Side-chain swaps in a minibinder against a bacterial response regulator

The target is a bacterial response regulator, possibly a single domain of it: RMMDDSFNYSDQPLVLVVDDVPDNLELMSELLLDSYRVKVASTGINALRIAASDTPPDLILLDVMMPGMDGYEVCRALKQNPRTENIPVIFLT

The starting binder has 72 residues: MKIFKKILIVVDTLLDFINKNKDKKKSFEIHFKYDGDGVTISVTDKNGKDEDDMKELAKELFKSLEKEMKKQ

In silico complex, binder last:
């Protein structure tokens, strides 16, 4: 596989990684960027904003244990919004 | 670093499964738990219980993870 195909980023699935720990976001992003487009969110509120944006992710990696809005609350909000209700979620517990 | 590689395998498998089944609903929830020695994965369908699709995805996830663990 080509390591960097910047000409065709729009052809790769977009993965949103949600975790309040910066080191986790960095490490997961490095692994995922080899194959996918990546966006990151360090809070549940930002995760919801990004998920409902003009460029919705194809998949959300969602840490459960986060301060403020936890992963279960984020998922509940995603499913109540018609723009985001069908995005698959992987919970990291 | 080993936990993140297992998560990547789950991501790869799920996205490949969804791509092969584009006509189906794709509201899967995967619960990935790591307790230091092992990995527990459960799959649920938000819209309801389509047991055949969930079982197929779970088998593919488990198979992919087993292959990676055997390399170690």
């Amino acid at each position: 596989r080509m390591m960097d195909d910047s000409f065709n980023y729009s052809d790769q699935p977009l993965v949103l990684v949600v975790d309040d720990v910066p080191d986790n976001l960095e490490l997961m992003s490095e692994l995922l960027l080899d194959s996918y487009r990546v966006k990151v969110a360090s809070t549940g509120i930002n995760a919801l904003r990004i998920a409902a944006s003009d460029t919705p992710p194809d998949l959300i990696l969602l840490d459960v244990m986060m301060p403020g809005m936890d992963g279960y609350e984020v998922c509940r909000a995603l499913k109540q919004n018609p723009r985001t209700e069908n995005i698959p979620v992987i919970f990291l517990t | 670093m080993k936990i993140f590689k297992k998560i990547l395998i789950v991501v790869d498998t799920l996205l490949d499964f969804i791509n092969k089944n584009k006509d189906k609903k794709k509201s899967f929830e995967i619960h990935f738990k790591y307790d230091g020695d092992g990995v527990t994965i459960s799959v649920t369908d938000k819209n309801g219980k389509d047991e055949d699709d969930m079982k197929e995805l779970a088998k593919e996830l488990f198979k992919s993870l087993e292959k990676e663990m055997k390399k170690q």

Every structure here, and every gain, loss or tie in binding, is a computational estimate rather than a measurement.

Compared with the starting design, does L8→T/V11→A/F32→L improve binding? No, predicted binding declines sharply, and the start remains the running best. Binder helix residue V11 originally nestles among target L32, Y36, L59 and L61, while binder L8 only grazes the surface and F32, on the binder's strand, rests against target L92. The candidate cannot be placed reliably on the target. Alanine may underfill the hydrophobic pocket, though the swaps cannot be judged separately.

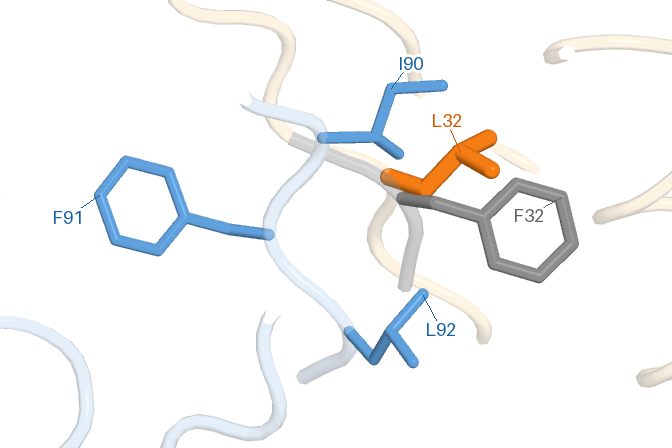
Binder F32→L beside target I90, F91 and L92, with the old side chain gray, the new one orange and target residues blue. Dashes in these pictures mark polar contacts in a single prediction; the description keeps to bonds found in a majority of the models.

Before F4→T/D12→Y/F32→L goes on an order sheet, does it hurt binding? Yes, modelled binding suffers badly. In the running best, binder F4 covers target N24, L27, M28 and L31, and binder D12 hydrogen-bonds to target Y36. No dependable complex emerges for the candidate. Small, polar threonine may suit that largely oily patch poorly, but either accompanying swap could contribute.

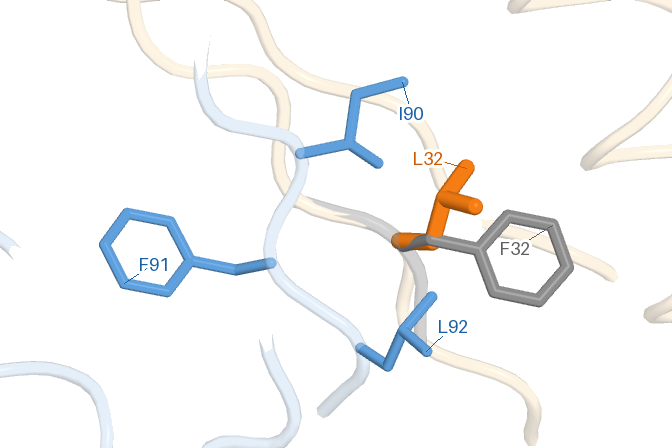
Binder F32→L with target I90, F91 and L92.

Should we expect M1→W/D12→Y/F28→V to boost binding? No, expect a decline. Tryptophan gives up the contact between binder M1 and target L27, and binder Y12 merely brushes target Y36, without aspartate's hydrogen bond. Binder V28 keeps the loop's backbone bond to target V89, while contacts with target N24 and L92 disappear elsewhere. Several small losses may be adding up.

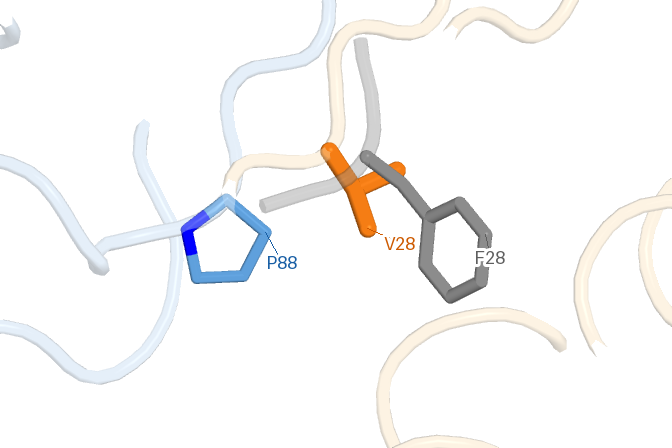
Binder F28→V next to target P88.

Does L8→K/D12→E compromise binding relative to the running best? No, it is predicted to match it. Binder K8 reaches farther than leucine, lying against target L31, bonding to its backbone and forming a salt bridge with target D34. Binder E12 still touches target Y36 but loses the hydrogen bond. Gain and loss may cancel, and neither swap is kept.

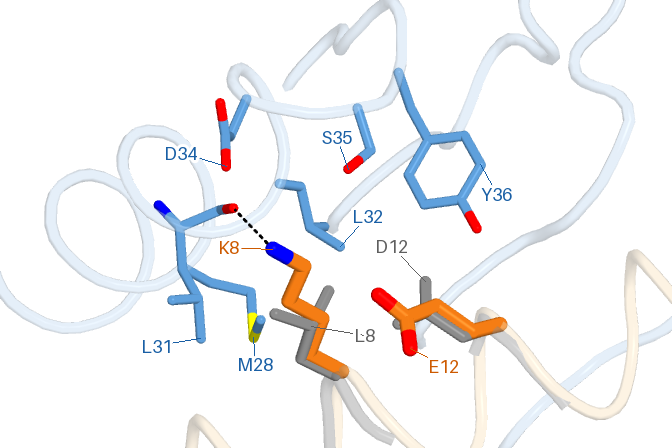
Binder L8→K/D12→E near target L31, D34 and Y36.

Is S27→G/F32→L worth pursuing? Not for binding, which is computed to be about unchanged. Binder G27 gains a backbone hydrogen bond to target K79. Binder L32 loses the side-chain contact with target L92 but preserves the backbone pairing with target F91 and T93. Leucine therefore looks tolerable here, which suggests that its companions mattered more in the first two candidates.

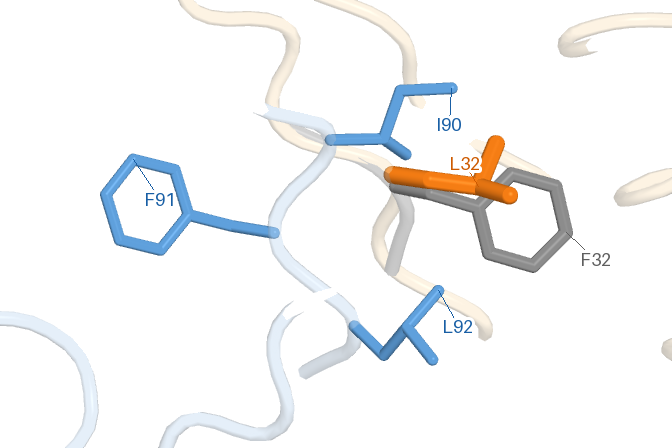
Binder F32→L alongside target strand residues I90, F91 and L92.

How would I7→L/K26→L/D50→Y change the interaction with the target? It is expected to leave its strength much the same. Binder I7 touches target M28, L61 and L92, whereas leucine reaches only the last. Binder loop positions 26 and 50 have little or no contact before or after. Binder F28 trades its backbone bond to target V89 for contact with target P88. The contacts do not explain why these losses cost so little.

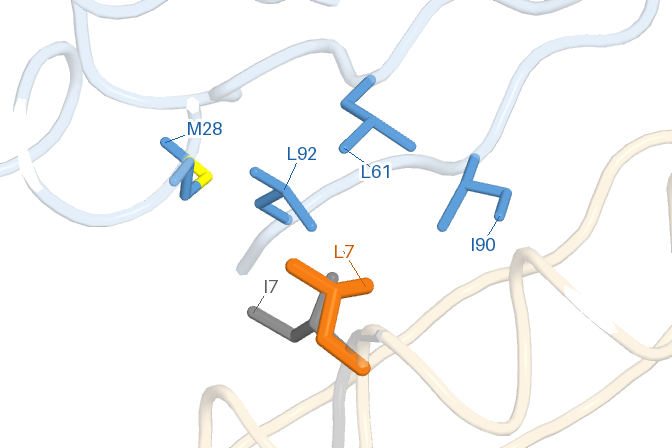
Binder I7→L among target M28, L61, I90 and L92.

Against the running best, does L14→F/I18→F improve binding? No, predicted binding declines. Binder position 14 shifts from target I90 to L59 and P88, while position 18 loses its hold on target P88. Binder F28 also loses its backbone bond to target V89, and binder E29 leaves target K79. Two bulky rings on neighboring helix turns may crowd the adjoining loop and strand.

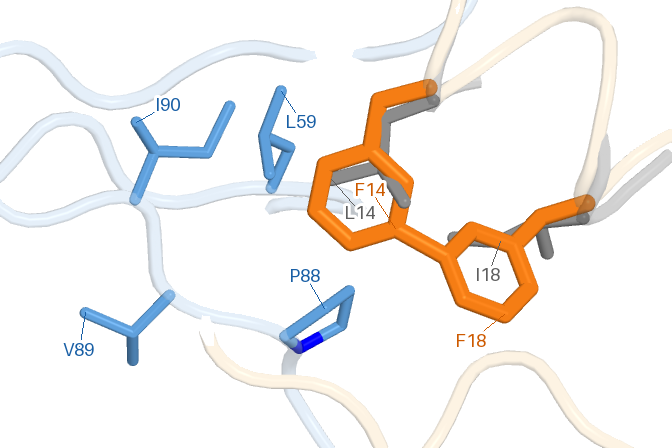
Binder L14→F/I18→F near target L59, P88, V89 and I90.

Before ordering F4→L/L8→R/L15→F, should we worry that it hurts binding? No, it is predicted to help, and this candidate becomes the running best. Binder L4 retains only target L31 from the patch phenylalanine covered. Where leucine made glancing contact, binder R8 leans on target L31, hydrogen-bonds to that residue's backbone and to target S35, and forms a salt bridge with target D34. Binder F15 keeps target P13, Y36 and L59 and adds V15 and D58. A richer polar network and broader ring packing are both plausible contributors, but neither is isolated.

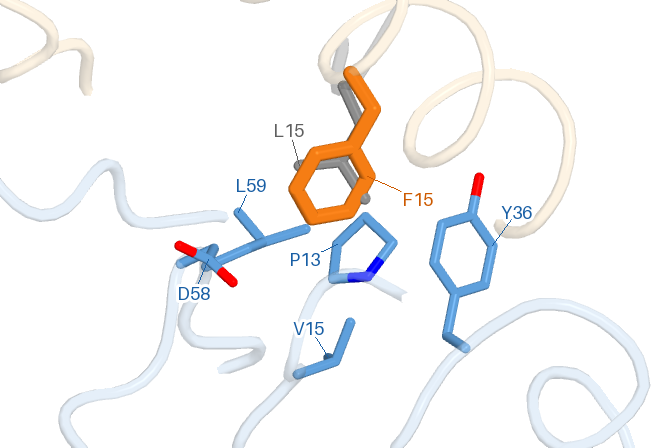
Binder L15→F with target P13, V15, Y36, D58 and L59.

Is a boost likely from F28→V/I30→V/K33→H? No, expect no real change. Binder V28 and V30 preserve the backbone bonds to the target strand, and V30 still meets target I90. Such bonds need no particular side chain, and valine suits extended backbones, which may explain the tolerance. Binder H33 gains a hydrogen bond to target T93, while helix contacts are both gained and lost. The running best stands.

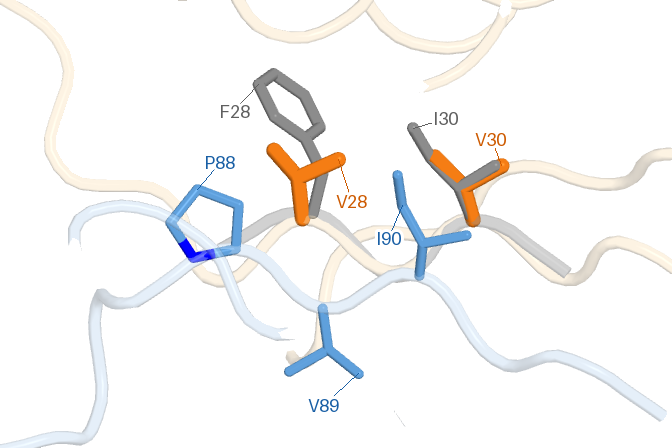
Binder F28→V/I30→V beside target P88, V89 and I90.

Does F28→W/E29→Y/H31→S compromise binding relative to the running best? Yes, modelled binding is weaker. Binder W28 retains the backbone bond to target V89, and binder Y29 keeps target C75 and F91 but loses K79. Binder S31 only skims target F91, against which histidine rested. Thinner side-chain coverage along the strand may be responsible, especially as binder F32 also loses target L92.

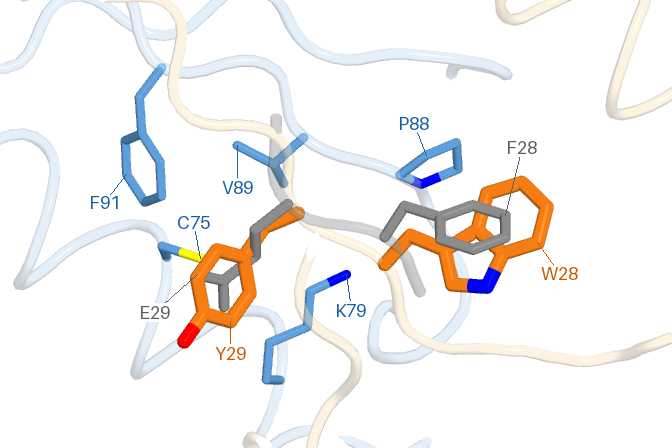
Binder F28→W/E29→Y near target C75, K79, V89 and F91.

Is L4→F/L14→T/I30→P worth pursuing for binding? No, it is predicted to bind far worse. Binder F4 regains target L27 and M28, but binder T14 scarcely reaches the target patch of L59, P88 and I90 that leucine occupied. Binder P30 touches target P88 and forfeits both the contact with target I90 and the backbone bonds to V89 and F91. Proline has no amide hydrogen to donate, so disrupted strand pairing is a likely cause, perhaps compounded by the poorer hydrophobic packing.

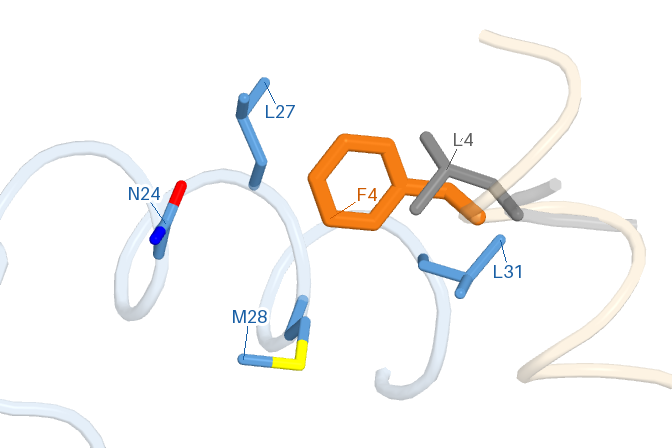
Binder L4→F with target N24, L27, M28 and L31.

How would D12→G/L14→E change the interaction? It is expected to weaken it greatly. The swaps remove the binder side chain that bonds to target Y36 and put a charge where leucine met target L59, P88 and I90. No trustworthy arrangement is found for the candidate. Burying a carboxylate is costly and glycine tends to loosen helices, so either or both could be to blame.

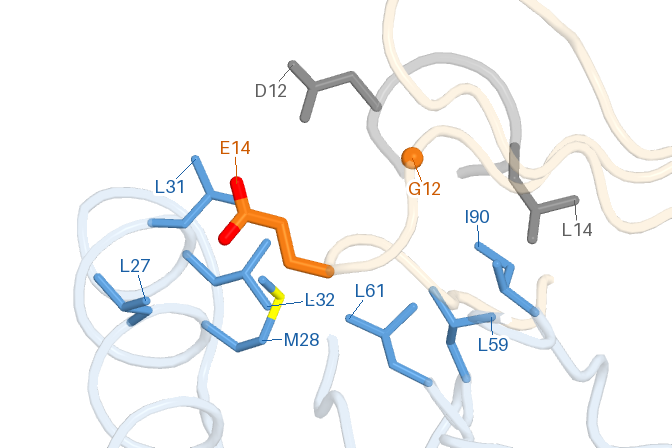
Binder D12→G/L14→E, laid onto the earlier design's pose, with target residues including L32, L59, L61 and I90.

Compared with the running best, has binding improved with L4→F/D12→V? No, computed binding is on a par, and the swaps are left behind. Binder F4 again spreads beyond target L31 to N24, L27 and M28, while binder V12 replaces the hydrogen bond to target Y36 with simple packing. Unless the effects offset each other, position 4 accepts either hydrophobic residue and that hydrogen bond is dispensable.

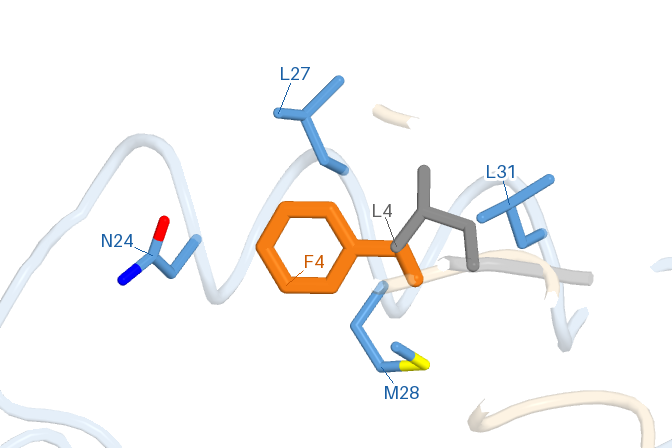
Binder L4→F beside target N24, L27, M28 and L31.

Before V10→T/E29→Q/F32→K is ordered, does it hurt binding? Yes, predicted binding suffers. Binder T10 has only a faint version of valine's contact with target I90. Binder Q29 leaves target C75, K79 and F91 to bond with the backbone of target E85. Binder K32 loses target L92 and the backbone pairing with F91 and T93. All three positions give up packing, suggesting that these polar replacements fit the mostly hydrophobic surface poorly.

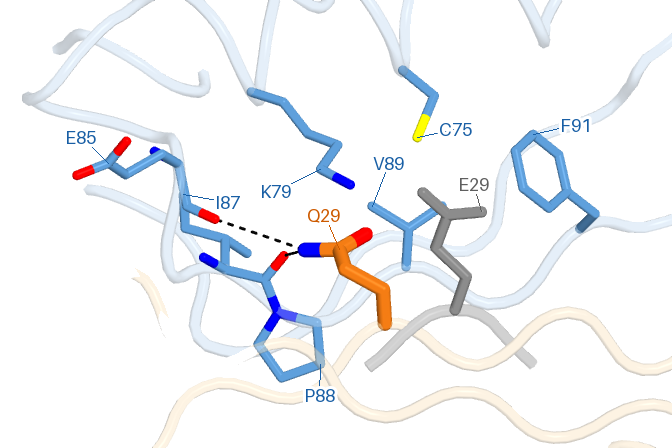
Binder E29→Q among target C75, K79, E85 and F91.

Should we expect V11→I/E29→I to boost binding? Yes, a boost is predicted, making this the running best. Binder I11 meets the same target L32, Y36, L59 and L61 as valine did, and binder I29 the same target C75, K79 and F91 as glutamate. Elsewhere, binder R8 picks up target Y36. The unchanged partners do not explain the gain, though isoleucine may fill the first site more snugly and match the second's oily character better.

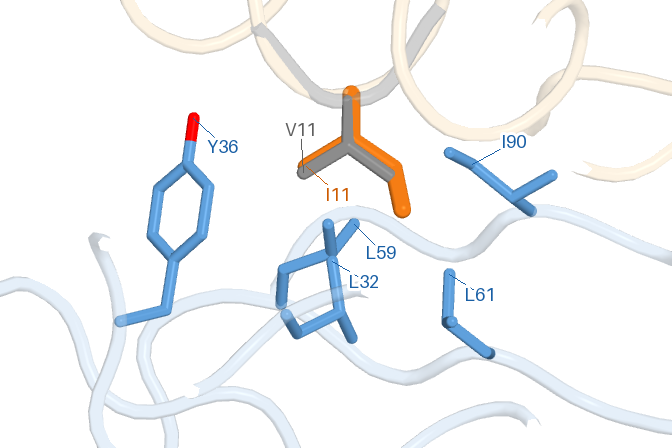
Binder V11→I with target L32, Y36, L59, L61 and I90.

Does K25→E/F32→L/Y34→L compromise binding relative to the running best? No, it is a computed improvement, and all three swaps are kept. Binder E25 loses lysine's slight touch on target N86, and binder L34 grazes target T93 as tyrosine did. Binder L32 preserves both the strand pairing and the contact with target L92. In the binder's loop, S27 gains a bond to the backbone of target E85 and F28 settles against target P88. A better-seated loop may help, but the swapped residues' own contacts offer no clear reason.

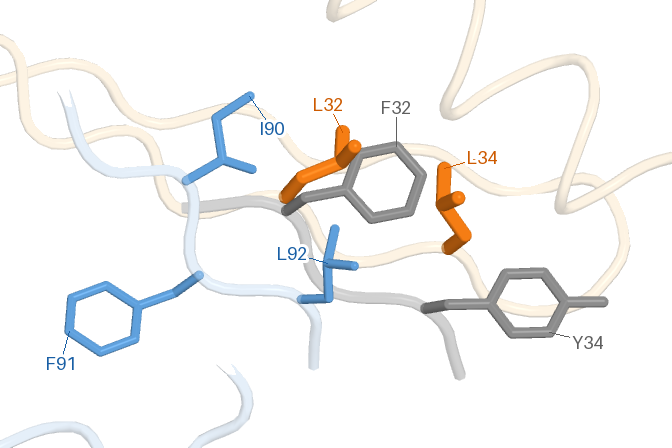
Binder F32→L/Y34→L near target I90, F91 and L92.

That candidate is the best overall, carries F4→L/L8→R/V11→I/L15→F/K25→E/E29→I/F32→L/Y34→L, and is predicted to bind far better than the start: MKILKKIRIVIDTLFDFINKNKDKEKSFIIHLKLDGDGVTISVTDKNGKDEDDMKELAKELFKSLEKEMKKQ

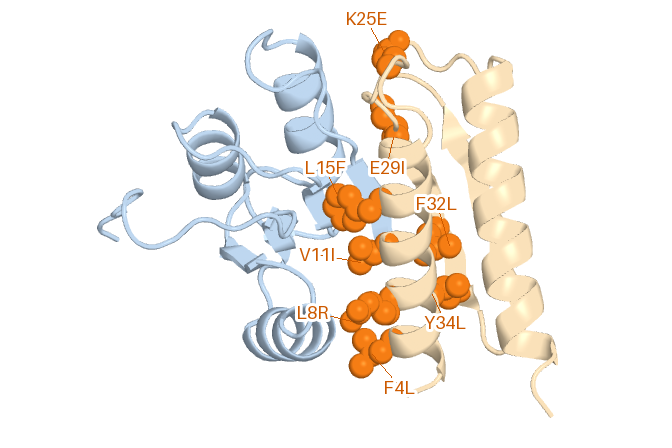
The whole final complex, with the target pale blue, the binder pale orange and side chains that differ from the start as orange spheres.

For this target, the predictions favor a binder that lays a hydrophobic helix face beside a paired strand. On the helix, they favor leucine or phenylalanine at 4, an aliphatic residue at 7, isoleucine at 11 among target L32, Y36, L59 and L61, leucine at 14 against target L59 and I90, and phenylalanine at 15 reaching target P13 and V15. Arginine at binder position 8 complements target D34 and S35 at the polar rim, while position 12 is more permissive. These preferences come from grouped swaps, so individual contributions remain uncertain.

Along the strand, the predictions favor intact backbone bonds from binder positions 28, 30 and 32 to target V89, F91 and T93. Suitable binder side chains are isoleucine at 29, isoleucine or valine at 30, histidine at 31 over target F91, and leucine or phenylalanine at 32. They disfavor candidates with proline or lysine at the paired positions, small residues at 11 or 31, polar or charged residues at 4 or 14, or bulky rings at both 14 and 18.